# Editing a minibinder against an LptE family protein

Target, an LptE family protein from a Saprospiraceae bacterium: MIKTTVLAALCSMALLAGCYSFKGISIPEGAQTFRAGVFEDQTRGTTPPPPTIFNNFTEELKDKIRNETRLDLINSDADIEFTGAITRFDVSYEAPSTNQNAIGGTSGAFNRLTIAVEVSYNYRQDVKKNWKQTFSFYDDFRSDQNLVDVQDELINNIFEQILEQIFQKAFGDW

Starting binder: DLEKLIKEFEFLYSKSIRQIERYKENLRNPSGPNKNDLKLQLRYILKTAKKLEEVFIEIIEALQ

The predicted pose of the binder on its target:
């Protein structure tokens, strides 16, 4: 058992030592700073989001950009500005295919939390690079679970995906 | 109890299949998959797989 654990650790280190081509990020050459305004609540559904998610999303976006680019975070008059709103926070009931029987009688039915975020990207030096786009993702939970009991994990999973989509749109070399 | 554990196992299994299908769709993207996006999707699948393992162990323990 000890030898197997050491072997697994050594294999993991060898995999990390394997150089892989990192996909480059594309930042406008004149850009050195960025900011992100607090994302607004523009949700319209019957499911109220936790009030903390708007600031949490904004801080996670700031952290991602600060950690993954050379851009410096400032509070105003940045070269690149992100603004926007969370526009969906909806739970839907999903009835998947009946071809697969479920153990315990929950025959594939589930609930889905969907979050959408509208983002405005502004580059001060070239307005032709500006864009506005909605990004969305979802995560699933059991039909017999209450959203409030599981929503923190679901929101975290969804935000990770939406933040990556935003990052790829803004800075991906496509 | 056991019935609730089996329901949770089935849900997580079905969820993992849906996550894998989304991963496969991303691999077929004609613009090419982003490496960070692929890693994030695999981490998402791994989170589900870890929960599956936990529930499976609980089922075994319930059977004694």
């Amino acid at each position: 058992m000890i030898k197997t654990t050491v072997l697994a650790a050594l294999c993991s280190m060898a995999l990390l030592a394997g150089c892989y081509s990192f996909k480059g990020i594309s930042i406008p050459e004149g850009a050195q700073t960025f900011r992100a305004g607090v994302f607004e609540d523009q949700t319209r559904g019957t499911t109220p989001p936790p009030p903390t998610i708007f600031n949490n999303f904004t801080e996670e976006l700031k952290d991602k950009i600060r950690n993954e680019t050379r851009l410096d975070l400032i509070n105003s008059d940045a070269d690149i500005e992100f603004t926007g709103a969370i526009t969906r926070f909806d739970v839907s009931y999903e009835a998947p295919s009946t071809n697969q029987n479920a153990i315990g009688g929950t025959s594939g039915a589930f609930n889905r939390l969907t979050i959408a975020v509208e983002v405005s990207y502004n580059y001060r030096q070239d307005v032709k690079k500006n864009w506005k786009q909605t990004f969305s993702f979802y995560d699933d939970f059991r039909s017999d679970q209450n959203l409030v009991d599981v929503q923190d994990e679901l929101i975290n999973n969804i935000f990770e995906q939406i933040l990556e989509q935003i990052f790829q749109k803004a800075f991906g070399d496509w | 109890d056991l019935e609730k554990l089996i329901k949770e196992f089935e849900f997580l299994y079905s969820k993992s299949i849906r996550q894998i299908e989304r991963y496969k769709e991303n691999l077929r993207n004609p613009s090419g998959p982003n490496k960070n996006d692929l890693k994030l999707q695999l981490r998402y699948i791994l989170k589900t797989a870890k929960k599956l393992e936990e529930v499976f162990i609980e089922i075994i323990e319930a059977l004694q």

All structures and binding outcomes here are computed predictions, not laboratory measurements.

## Design 1

Binder Glu10, in helix 1, has no stable target contact. Is Glu10Tyr likely to harm binding?

Result: No, it is predicted to be neutral. Tyrosine finds no steady partner either, which may explain why. The starting binder remains the current lead.

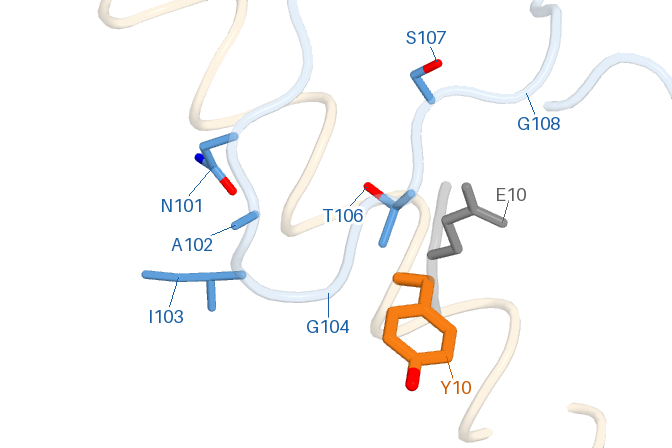
Glu10Tyr near target Asn101, Ala102 and Ile103, with the old side chain gray, the new one orange and target residues blue. Throughout, dashed lines are the polar contacts of just the one model drawn; some don't hold up in repeat predictions, and the text doesn't count them.

## Design 2

Binder Arg43, in helix 2, grazes target Glu160. Does Arg43Ala give better predicted affinity than the current lead?

Result: No, about equal, so it is dropped. Alanine loses the contact, while binder Tyr44 gains a hydrogen bond to target Asn157. The arginine probably contributes little here.

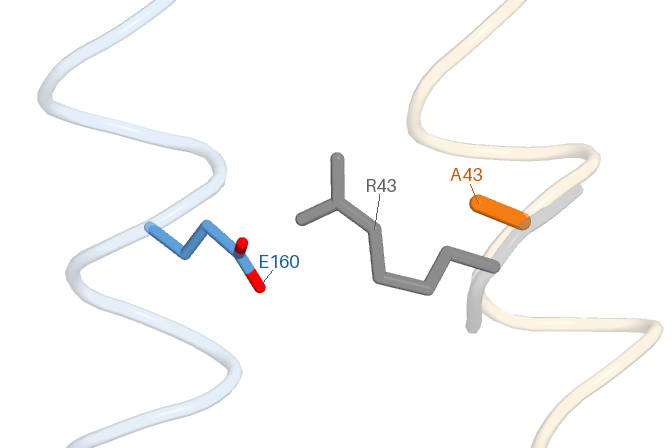
Arg43Ala beside target Glu160.

## Design 3

Binder Arg22 (helix 1) lies against target Phe137 and Tyr138, hydrogen-bonding to the latter. Binder Leu40 (helix 2) rests on target Glu160, Gln161 and Glu164. Does Arg22Trp + Leu40Arg compromise predicted binding?

Result: No, it matches the current lead, which stays. The binder shifts, with Trp22 only brushing target Tyr138. Arg40 meets target Gln161, Glu164 and Gln165, hydrogen-bonding to Gln161. Gains may offset losses.

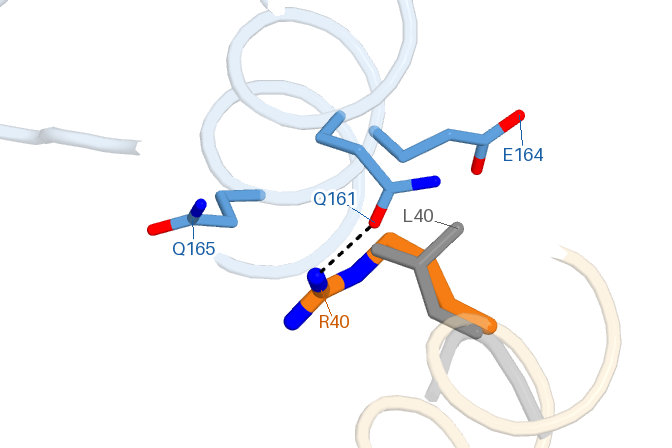
Leu40Arg near target Gln161, Glu164 and Gln165, with the old binder overlaid on the new pose.

## Design 4

Binder Asp37, in helix 2, just reaches target Glu164 and Gln168. Is Asp37Ile likely to harm binding?

Result: No, the predicted benefit is large, and this becomes the current lead. The binder repositions, and Ile37 nestles against target Gln165, Gln168 and Trp174. A nonpolar side chain plausibly suits the tryptophan ring, and removing a negative charge near target Glu164 may also help.

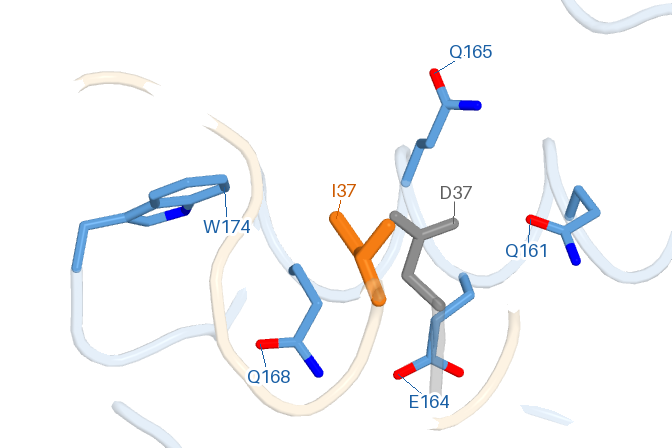
Asp37Ile among target Glu164, Gln165, Gln168 and Trp174.

## Design 5

Binder Tyr13 (helix 1) skims target Ile103. Binder Leu40 contacts target Glu160, Gln161 and Glu164, with a backbone hydrogen bond to Gln161. Does Tyr13Glu + Leu40Ala improve predicted affinity?

Result: Yes, it does, and both edits carry forward. Glu13 has no steady partner, while Ala40 keeps the backbone bond and the Glu164 contact. Binder Arg43 gains a salt bridge to target Glu160. Trimming two bulky side chains may ease the fit, but neither edit can be credited alone.

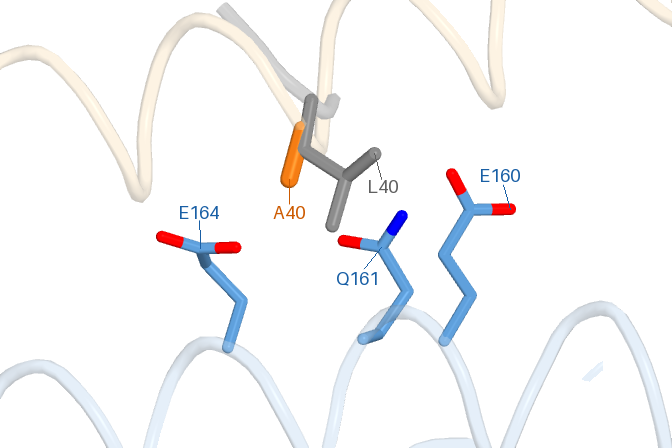
Leu40Ala beside target Glu160, Gln161 and Glu164.

## Design 6

Binder Gln41, in helix 2, lightly touches target Gln161. Does Gln41Arg compromise binding?

Result: No, it is a predicted improvement and joins the current lead. Arg41 hydrogen-bonds to target Gln161 and leans on Phe137. Its longer reach probably allows both contacts.

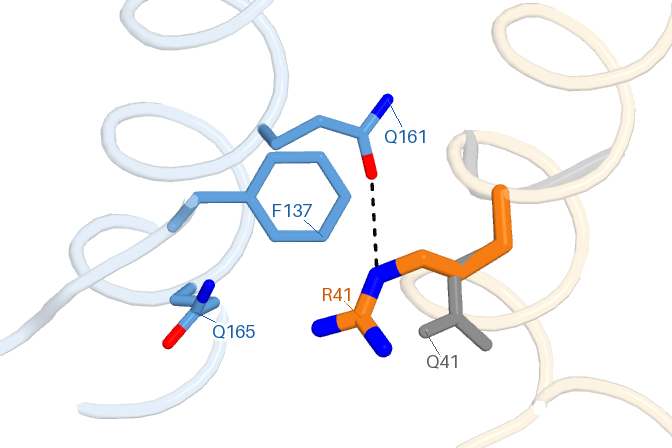
Gln41Arg with target Phe137, Gln161 and Gln165.

## Design 7

Binder Ile17 (helix 1) sits against target Ala102. Binder Lys47 (helix 2) hydrogen-bonds to target Asn157 and forms a salt bridge with Glu160. Is Ile17Ala + Lys47Arg likely to harm binding?

Result: No, the pair is predicted to be neutral and is not kept. Ala17 loses its contact, while Arg47 preserves both of lysine's interactions, suggesting that either positive side chain serves.

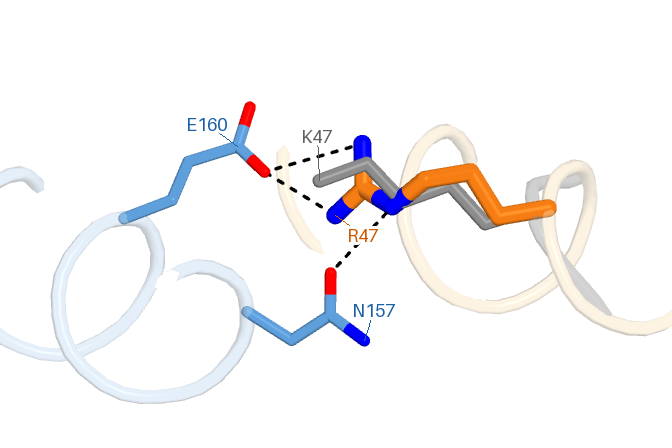
Lys47Arg with target Asn157 and Glu160.

## Design 8

Binder Leu27, in helix 1, makes no lasting target contact. Does Leu27Val give better predicted affinity?

Result: No, about equal, and leucine stays. Valine is also away from the target, so it presumably has little to influence.

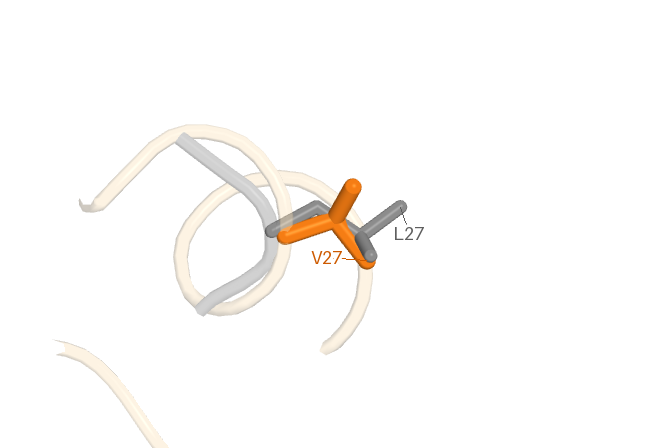
Leu27Val, with no target residue near enough to draw.

## Design 9

Binder Ile17 touches target Ala102. Binder Tyr44 (helix 2) lies on target Phe137, Asp139 and Asn157, hydrogen-bonding to Asp139 and the Tyr138 backbone. Does Ile17Ala + Tyr44Leu compromise predicted binding?

Result: No, it matches the current lead and is set aside. Ala17 loses its contact, and Leu44 retains only target Phe137 and Asn157. Binder Arg22 gains contact with target Phe137, while binder Lys15 stops packing against target Asp140. Tyrosine's hydrogen bonds appear dispensable.

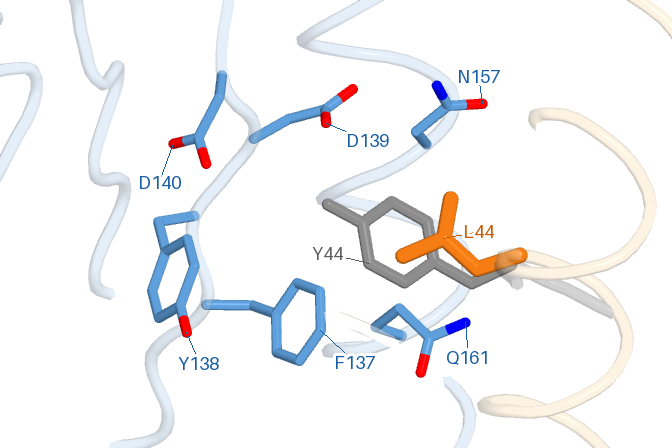
Tyr44Leu near target Phe137, Tyr138, Asp139 and Asn157.

## Design 10

Binder Asn36, in helix 2, rests against target Gln168. Is Asn36Lys likely to harm binding?

Result: No, the prediction is neutral, and asparagine stays. Lysine meets the same uncharged partner, so its charge probably adds little.

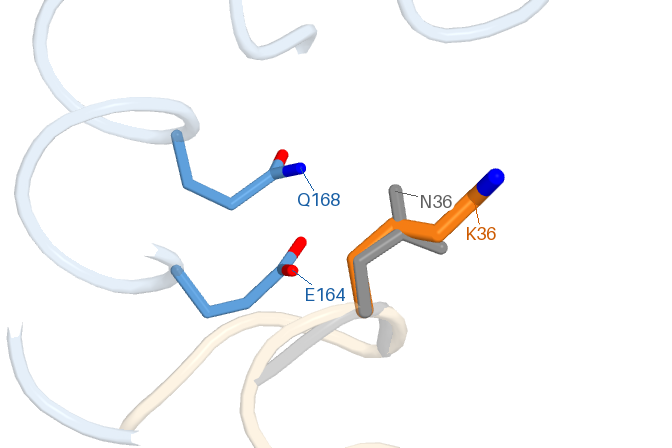
Asn36Lys near target Glu164 and Gln168.

## Design 11

Binder Arg22 lies against target Tyr138 and hydrogen-bonds to it. Does Arg22His give better predicted affinity?

Result: No, about equal, so the current lead stands. Histidine loses the packing but keeps a hydrogen bond to Tyr138. Arginine's length seems unnecessary here.

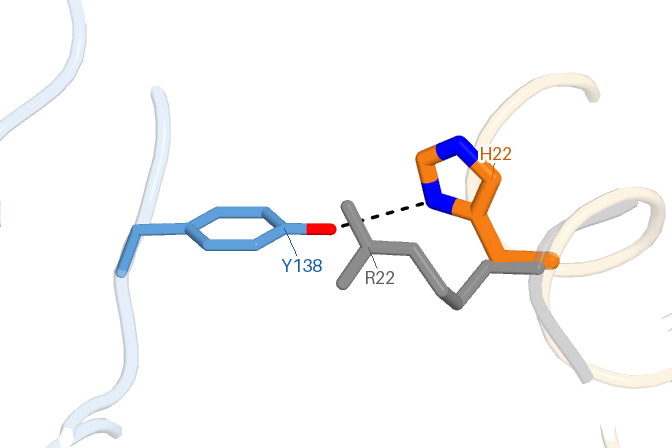
Arg22His beside target Tyr138.

## Design 12

In the current lead, binder Glu13 grazes target Ile103. Does Glu13Asp compromise binding?

Result: Yes, predicted binding is worse, and glutamate stays. Asp13 brushes target Ala102 and Ile103, and binder Lys15 loses its packing against target Asp140. Design 9 tolerates that same loss, so contacts alone do not explain the drop. Aspartate's poorer fit in helices may contribute.

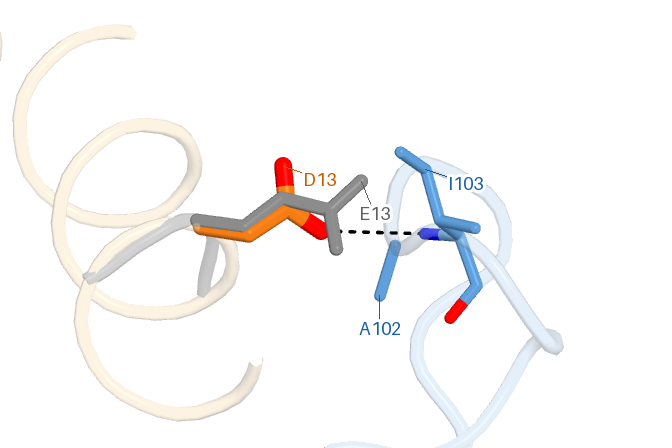
Glu13Asp near target Ala102 and Ile103.

## Design 13

Binder Arg43 forms a salt bridge with target Glu160. Is Arg43Lys likely to harm binding?

Result: No, it is computed to be neutral and is not adopted. Lysine has no steady target contact, so the bridge seems optional and is unlikely to explain the gain in Design 5.

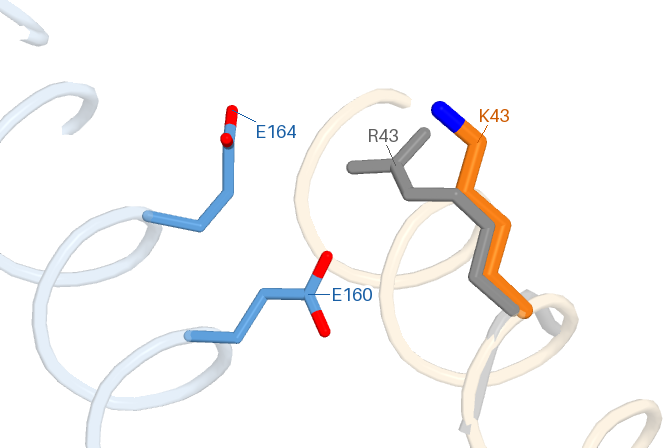
Arg43Lys near target Glu160 and Glu164.

## Design 14

Binder Ala40 touches target Glu164 and makes a backbone hydrogen bond to Gln161. Does Ala40Gln improve predicted affinity?

Result: No, it is about equal, and alanine stays. Gln40 keeps the bond and spreads across target Glu160, Gln161 and Glu164. Binder Arg43 loses its salt bridge, and binder Arg22 its packing against target Tyr138. These changes may cancel or simply matter little.

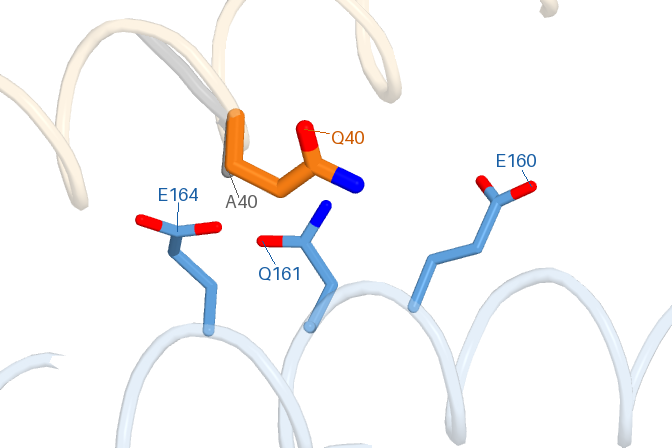
Ala40Gln with target Glu160, Gln161 and Glu164.

## Design 15

Binder Tyr44 contacts target Phe137, Asp139 and Asn157, with hydrogen bonds to Asp139 and the Tyr138 backbone. Does Tyr44His compromise predicted binding?

Result: No, it matches the current lead, which is retained. His44 hydrogen-bonds to target Asp139 and rests on Phe137 and Asn157. Tyrosine, leucine and histidine all share those last two contacts, which may be what counts.

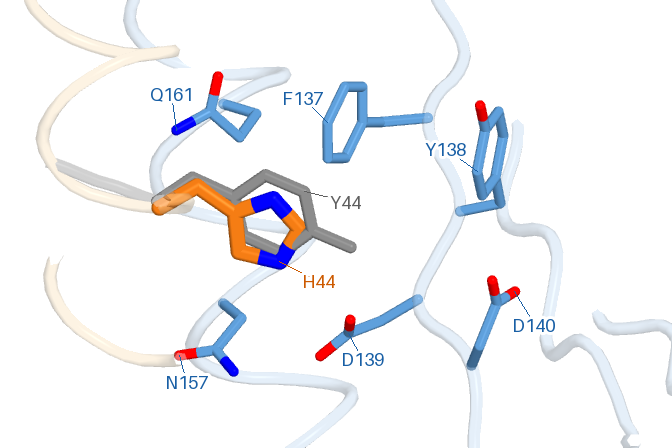
Tyr44His near target Phe137, Tyr138, Asp139 and Asn157.

## Design 16

Binder Ser14 (helix 1) skims target Ser107, while binder Ser31 (loop) has no stable partner. Is Ser14Glu + Ser31Glu likely to harm binding?

Result: No, the pair is predicted to be neutral and is left out. Glu14 presses against target Ser107 and hydrogen-bonds to the Gly108 backbone, while Glu31 stays free. The new bond may only repay the cost of shedding water.

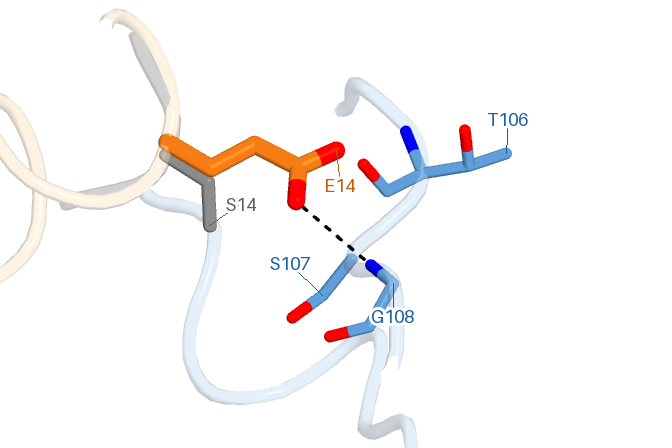
Ser14Glu beside target Thr106, Ser107 and Gly108.

## The final design

The best design carries Tyr13Glu + Asp37Ile + Leu40Ala + Gln41Arg. Its interface is modelled with confidence, and it is predicted to bind far better than the start.

Final sequence: DLEKLIKEFEFLESKSIRQIERYKENLRNPSGPNKNILKARLRYILKTAKKLEEVFIEIIEALQ

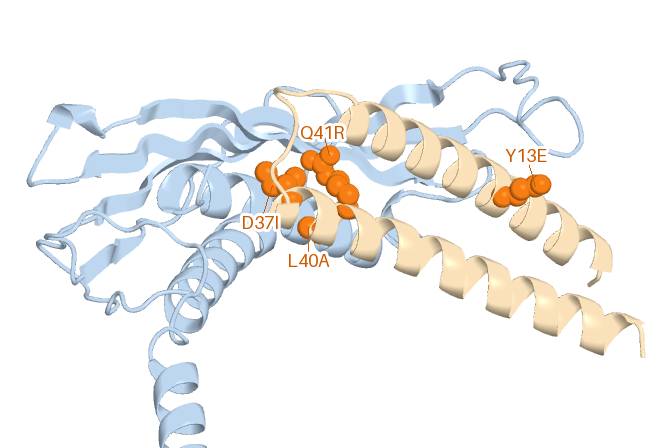
The final complex, with the target pale blue, the binder pale orange and the changed side chains as orange spheres.

## What this target wants

The predictions most clearly favor a nonpolar side chain at binder position 37, beside target Trp174, and a long hydrogen-bond donor at 41, reaching target Phe137 and Gln161. Binder Glu13 and Ala40 are favored as a pair.

The modelled interface also sets binder Phe11 against target Phe110 and Phe141, and binder Glu8 against target Arg142. Positive binder residues Lys15, Arg18, Lys47 and Lys51 pair with target Asp139, Asp140, Glu160 and Glu153, respectively. Of these binder positions, only 47 is varied, and it accepts arginine. Position 44 tolerates several side chains that cover target Phe137 and Asn157, while 22 and 43 are permissive.

The predictions argue against aspartate at binder positions 13 and 37, and show no clear reward for extra polar contacts at 14 or 40.